# Mutating a minibinder against a Streptomyces anti-sigma factor antagonist

The target, an anti-sigma factor antagonist from Streptomyces (possibly one domain of it): MVTESARRPETLKVVTTATDGITVITVTGEIDQNSAPPLTGALQSAARGERPRIVVDMRQVTFIDSSGINDFLTARRDLAAAGGWLRLAGVPDRVLRILTIVGLDTVIGCYPSLRDALNAPDLSG

The starting binder, a helical miniprotein of 66 residues: SAEDEIILAHVPPQAQPPFRRYVEAEERGASPEEVEYLHERFLEALGGDFSWLRRVMRAAEEAAAQ

Computed backbone of the complex, before any changes:
């Protein structure tokens, strides 16, 4: 059985969709150094457009480490430089507390639901 | 709080005193300005070191399951 290969792809599931010109990246699982490449790739791909607007749906994220934090910060910087924004939706309470403590929510908007993130006014990102 | 104590146990030693001051100010309802100042002191002490997060997330998950 190819346990290493099967474990990596199934540890973090990343699905990209679009709604009204907003890219929605839905992430399931644990975000760490080994699992982050699909998320990093999705963020980079979505950032290539004009004024990219991205919501990351975090409802099923159970774990995040420094690599995930840095990926979001890098993506936020790249998107802002392109005139767009990055928002996080549905961050579970424990993950949200960590994001607050490390200050990520002061530069990346965190919304209770995907609906809220999609409907928020374009005041900051 | 119990979650804050888990975090305190795993942040780097140089960031532990500023973290404690920050969360204690939150708990006592200090002004937003004081809380923001103390939070910034904690972030400066962290110096971008997030290596401790994996242990915190695991410990918090286990505590919530009890």
């Amino acid at each position: 059985m190819v346990t290493e290969s099967a474990r990596r792809p199934e540890t973090l599931k990343v699905v990209t969709t679009a709604t009204d010109g907003i890219t929605v990246i839905t992430v399931t699982g644990e975000i760490d150094q080994n699992s982050a490449p699909p998320l990093t790739g999705a963020l980079q791909s979505a950032a290539r457009g004009e004024r990219p607007r991205i919501v990351v749906d975090m409802r099923q994220v159970t774990f995040i480490d420094s690599s995930g934090i840095n990926d979001f910060l890098t993506a936020r910087r790249d998107l802002a430089a392109a005139g767009g924004w990055l928002r996080l939706a549905g961050v579970p309470d424990r993950v949200l507390r960590i994001l607050t403590i490390v200050g990520l929510d002061t530069v990346i908007g965190c919304y209770p639901s995907l609906r809220d993130a999609l409907n928020a006014p374009d005041l900051s990102g | 709080s119990a979650e804050d104590e888990i975090i305190l146990a795993h942040v780097p030693p140089q960031a532990q005193p500023p973290f404690r001051r920050y969360v204690e100010a939150e708990e006592r309802g200090a002004s937003p300005e004081e809380v923001e100042y103390l939070h910034e002191r904690f972030l400066e002490a962290l110096g971008g070191d997030f290596s401790w997060l994996r242990r915190v997330m695991r410990a918090a998950e286990e505590a919530a399951a009890q």

The site centered on a hydrophobic patch formed by target Ile69, Ile98, Ile101 and Val102. Beside it lay the target's Arg94 and Arg97, and loops carrying Glu30, Asp32, Phe63 and Asp65. The binder covered the patch with nonpolar side chains from its four helices and a loop, and formed salt bridges around the edge.

All structures and binding outcomes here were computed, with no affinity measurement behind them. Each step compared one mutation with the reference, the best design up to that point.

## The hydrophobic patch and its border

The first step, F19Y, added a hydroxyl to binder Phe19, which rested against target Ile101 from helix 2. The mutation was predicted to be deleterious, and the start remained the reference. The variant could not be placed reliably on the target. A plausible reason is that the hydroxyl entered nonpolar surroundings without a hydrogen-bond partner.

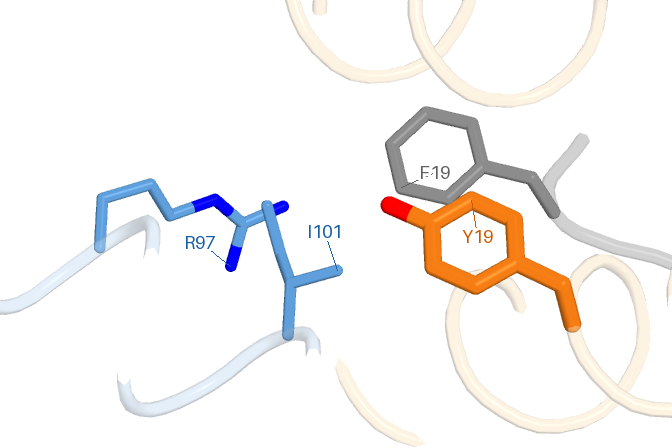
F19Y near target Arg97 and Ile101, with the old side chain in gray, the new one in orange and target residues in blue. These views use one predicted model apiece and draw its polar contacts as dashes; the text goes by what most predictions agree on, which may be fewer bonds.

E61H replaced binder Glu61, a helix 4 residue with no consistent target contact. It was predicted to be neutral and was not kept. His61 only grazed target Arg94, while binder Phe50 lost its contact with target Ser66. The position was probably too peripheral for this exchange to matter.

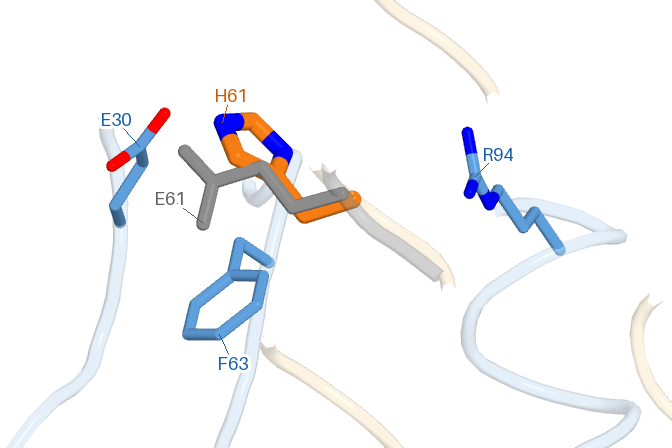
E61H with target Glu30, Phe63 and Arg94, the old binder superimposed on the new pose.

In the same helix, R58I put isoleucine in place of binder Arg58, which brushed target Phe63. The variant came out about level in the prediction, so the reference stood. Ile58 found no lasting partner, although binder Leu53 gained contact with target Val102. A hydrophobic side chain presumably offers little where it has nothing to cover.

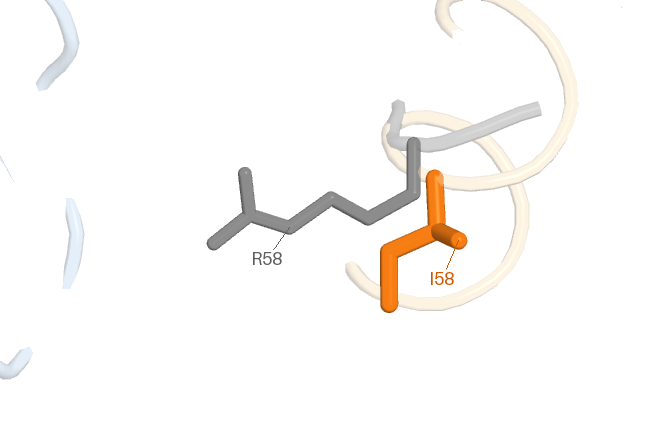
R58I, with the old binder superimposed on the new pose and no target residue near enough to draw.

Binder Phe50, in the loop before helix 4, lay against target Ser66, Ile69 and Val102, and F50T exchanged it for threonine. This was inferior by the score and was dropped. No dependable binding pose emerged. Threonine, short and partly polar, probably could not cover the surface that the ring had buried.

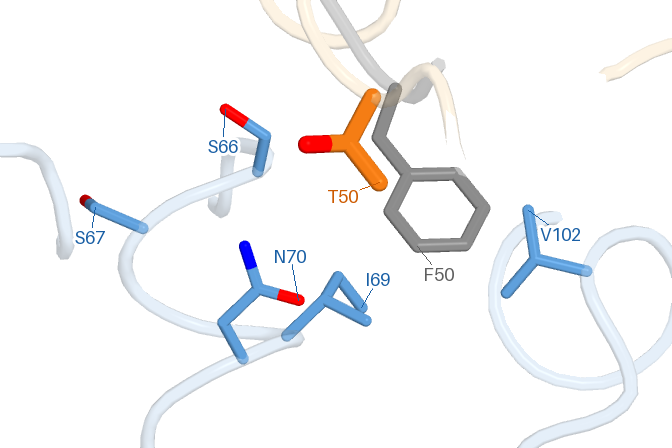
F50T on the earlier design's pose, with target Ser66, Ser67, Ile69, Asn70 and Val102.

## Around target Arg97 and Ile101

E3F changed binder Glu3 in helix 1, which made only glancing contact with target Arg94 and Arg97. It was predicted to improve binding and became the reference. Phe3 packed against both arginines and target Ile98. Arginine has a hydrocarbon stem and a flat charged tip, both good partners for an aromatic ring, and this packing probably outweighed the attraction of a loosely placed carboxylate.

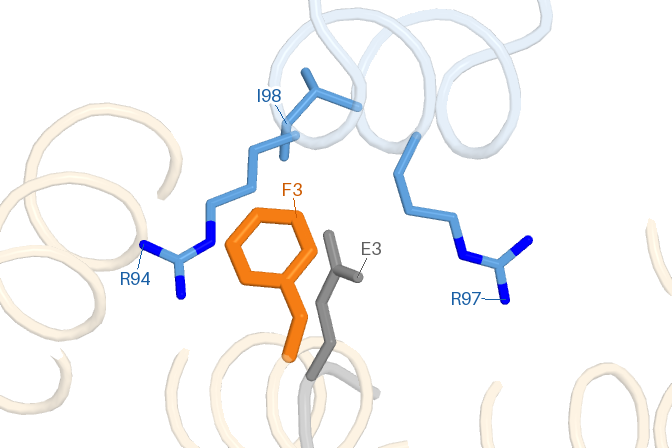
E3F with target Arg94, Arg97 and Ile98.

Next door, binder Asp4 formed a salt bridge with target Arg97, and D4M substituted methionine. The variant came out far behind in the prediction, leaving the E3F design as the reference. Its position on the target was uncertain. Unlike Glu3, Asp4 had a well-formed charge pair, which a nonpolar side chain apparently could not replace.

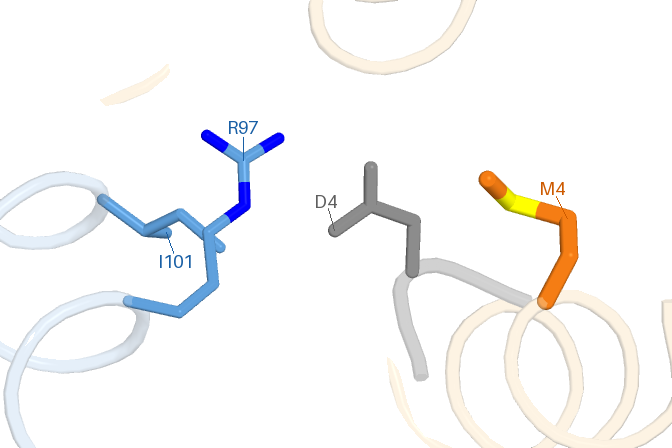
D4M on the earlier design's pose, with target Arg97 and Ile101.

H39I altered binder His39 in helix 3, which hydrogen-bonded to the backbone of target Thr100 and Ile101. The mutation was expected to hurt badly and was discarded. Modelling gave no trustworthy complex. Isoleucine's side chain cannot form hydrogen bonds, so it may have left those backbone groups covered but unpaired.

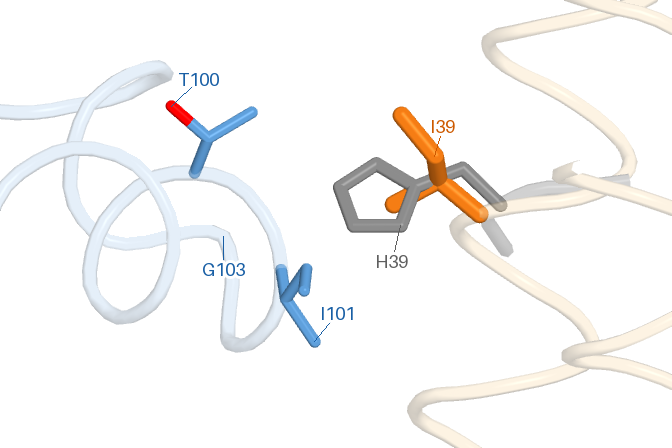
H39I on the earlier design's pose, with target Thr100, Ile101 and Gly103.

F19N returned to binder Phe19, replacing the ring on target Ile101 with a small amide. It was predicted to be strongly deleterious, and phenylalanine stayed. No reliable pose was found. Together with tyrosine, the result suggests that this position needed nonpolar bulk: both substitutes added polarity, and asparagine also gave up the ring.

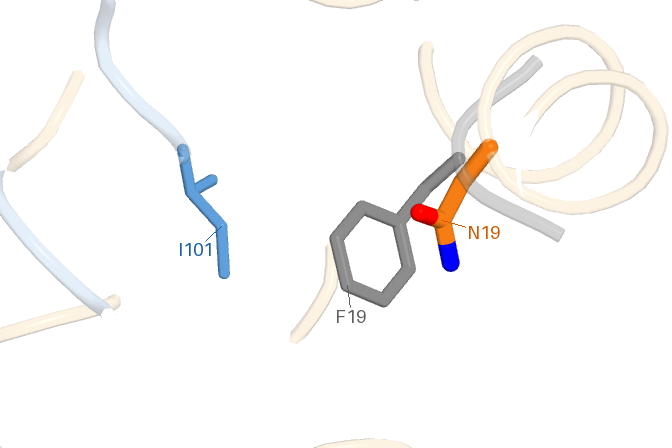
F19N on the earlier design's pose, with target Ile101.

With H39E, glutamate took the place of binder His39, the partner of the target backbone at Thr100 and Ile101. This was predicted to impair binding, so the reference was unchanged. The complex was again poorly defined. Histidine can donate a hydrogen bond to a backbone carbonyl, whereas the side chains of charged glutamate and isoleucine cannot, which could account for both results.

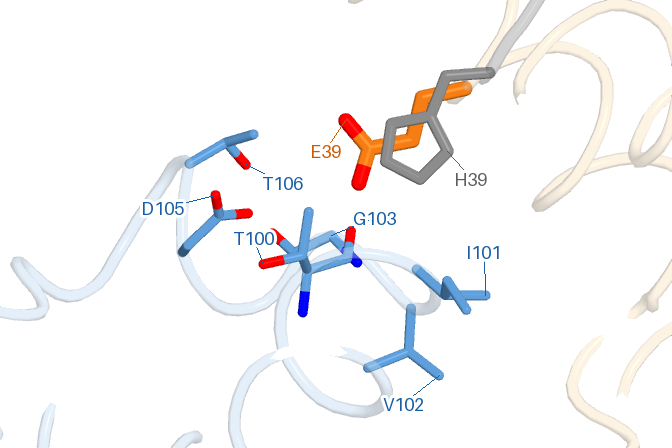
H39E with target Thr100, Ile101, Val102, Gly103, Asp105 and Thr106.

## Along the target helix from Arg94 to Ile101

Near the end of helix 4, binder Ala64 scarcely reached target Arg94, and A64D gave it a carboxylate. The mutation was predicted to be beneficial and joined E3F in the reference. Asp64 formed a salt bridge with Arg94. The gain likely came from adding a charge pair where there had been little to lose.

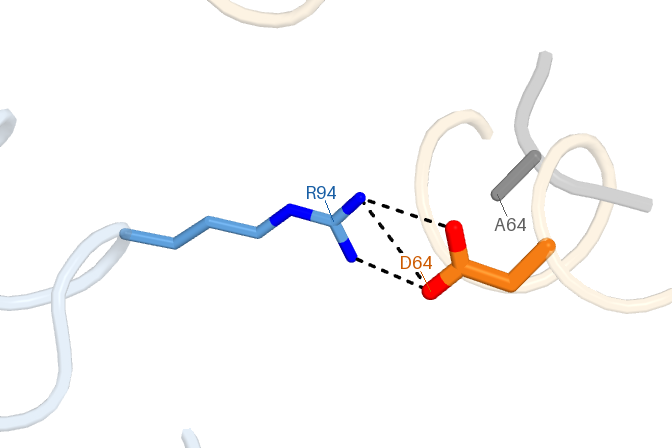
A64D with target Arg94.

F42Y added a hydroxyl to binder Phe42, a helix 3 residue in contact with target Ile101. The variant was far inferior by the score and was set aside. It had no convincing pose from which to read contacts. As with binder Phe19, the ring may have occupied a snug nonpolar space with neither room nor a partner for a hydroxyl.

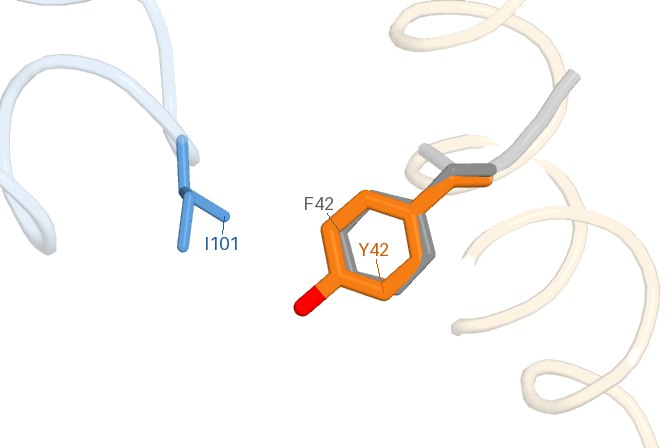
F42Y on the earlier design's pose, with target Ile101.

F3Q put glutamine in place of binder Phe3, which lay across target Arg94, Arg97 and Ile98. It came out behind in the prediction and was not adopted. Gln3 still touched both arginines and hydrogen-bonded to the backbone of Arg94, but lost Ile98. Elsewhere, binder Leu53 met target Val102, and binder Arg58 met target Phe63. These additions apparently did not repay the loss of the ring.

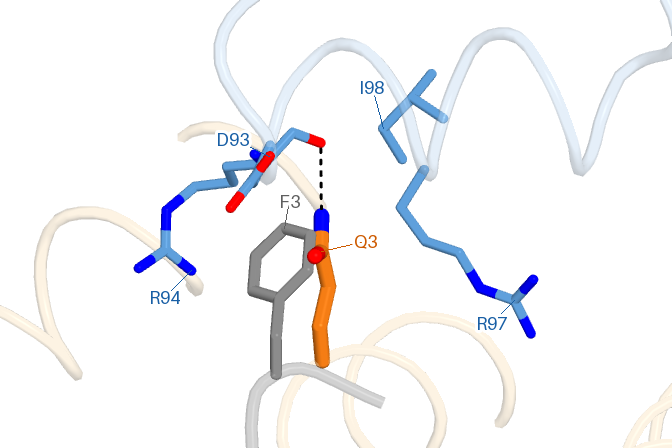
F3Q with target Asp93, Arg94, Arg97 and Ile98.

F3V swapped the same ring, with the same partners, for a small branched side chain. This was expected to hurt, and Phe3 was retained. Val3 reached target Arg94 and Arg97 but not Ile98, while binder Tyr22 and Met57 picked up target Ile101 and Ile98, respectively. Of the residues tried at binder position 3, only phenylalanine reached Ile98, a likely source of its advantage.

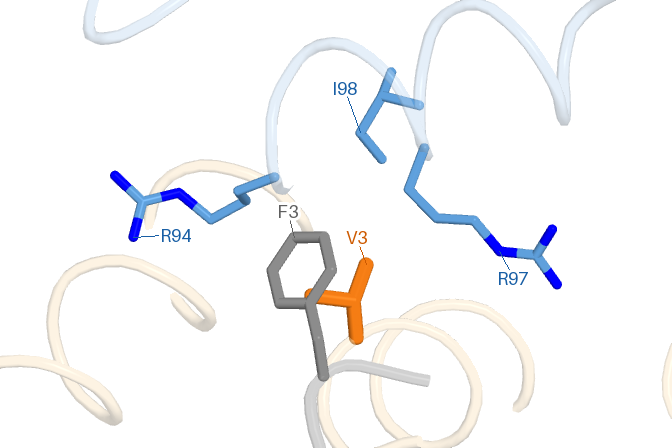
F3V with target Arg94, Arg97 and Ile98.

## The binder's loop and terminal helices

F50L introduced leucine at binder Phe50, which in the current reference touched target Ser66 and Val102 but no longer Ile69. The variant came out ahead in the prediction and was carried forward with E3F and A64D. Leu50 kept both partners and also reached Ile69. Given the threonine result, this loop position seemed to need a sizeable hydrophobic group, with leucine fitting better than a flat ring.

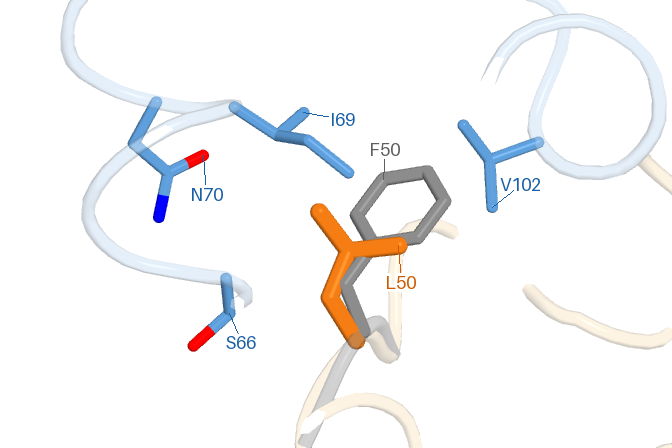
F50L with target Ser66, Ile69, Asn70 and Val102, the old binder superimposed on the new pose.

In helix 4, binder Ala60 sat against target Arg94, and A60W replaced its methyl with a bulky aromatic side chain. It was predicted to impair binding severely, so alanine stayed. Trp60 still packed against Arg94, and the contacts alone did not explain the loss. Crowding at a closely fitted spot is one possibility.

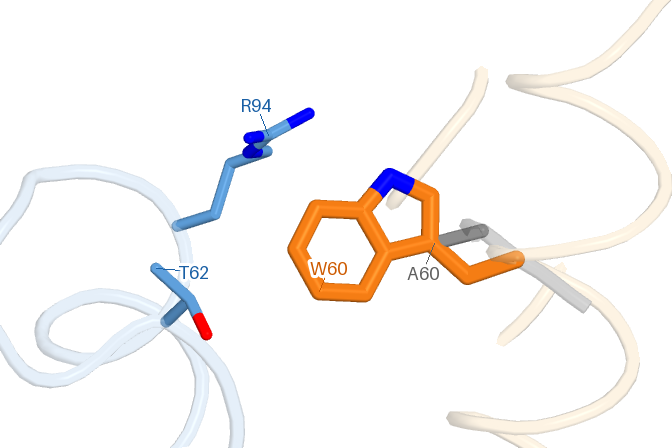
A60W with target Thr62 and Arg94.

D4P placed proline in helix 1 at binder Asp4, the charge partner of target Arg97. The mutation was predicted to be highly deleterious and was rejected. Pro4 made no persistent target contact. Binder Ile7 lost target Ile101, and binder Leu53 traded target Asp65 for Val102. Proline may have distorted the helix, but the missing carboxylate, shared with D4M, is the simpler explanation.

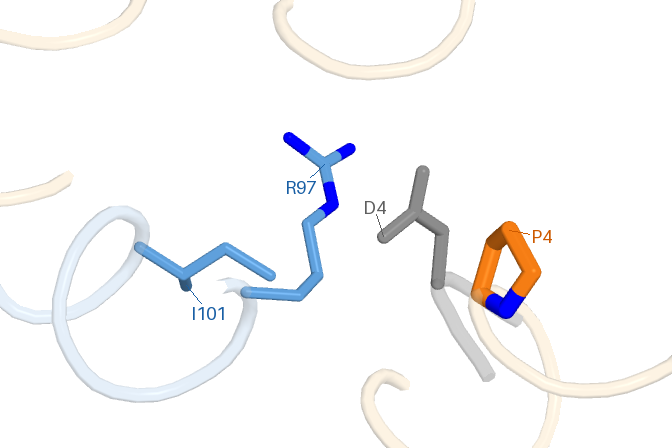
D4P with target Arg97 and Ile101.

L53V shortened binder Leu53 in helix 4, which at this stage contacted target Asp65 and Ile98. The variant was superior by the score and became the reference. Val53 kept those contacts and added target Ile69, which leucine had touched in the starting design. The more compact side chain may have let the helix settle better onto the patch.

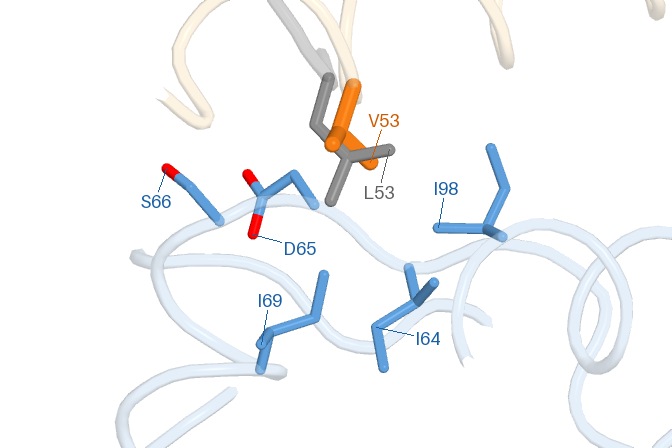
L53V with target Ile64, Asp65, Ser66, Ile69 and Ile98.

## The whole interface

The best design overall combined E3F, F50L, L53V and A64D. It came out far ahead of the start in the prediction, with a confidently modelled interface.

Its sequence: SAFDEIILAHVPPQAQPPFRRYVEAEERGASPEEVEYLHERFLEALGGDLSWVRRVMRAAEEADAQ

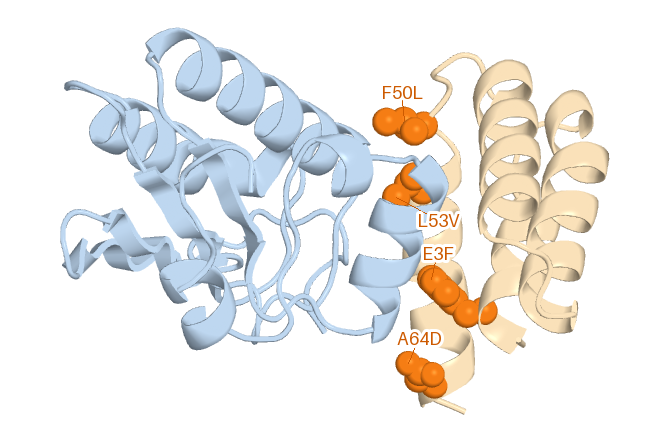
The final complex, with the target in pale blue, the binder in pale orange and side chains that differ from the start as orange spheres.

The predictions favored a closely fitted nonpolar core. Binder Phe19 and Phe42 covered target Ile101, while the aliphatic binder residues Leu50 and Val53 both met target Ile69 and reached Val102 and Ile98, respectively. Binder Ile7, Leu43 and Trp52 also packed on the patch but were never varied. At its edge, binder position 39 favored histidine, probably as a hydrogen-bond donor to the target backbone.

Around the target's arginines, the predictions favored both packing and charge pairing: an aromatic ring at binder position 3 spanning target Arg94, Arg97 and Ile98, and aspartates at binder positions 4 and 64 facing Arg97 and Arg94, respectively. Binder Glu26 also paired with target Arg97, and binder Arg54 with target Asp32 and Asp65, though neither was tested. Binder Arg58 ended in a salt bridge with target Glu30, and binder Glu61 lay close to that same negative charge, but earlier mutations at both had been predicted to be neutral.

The changes to avoid in the binder, by these predictions, were polar groups at positions 19 and 42, a small polar residue at 50, a smaller side chain at 3, great bulk at 60, and removal of the carboxylate at 4 or the histidine at 39.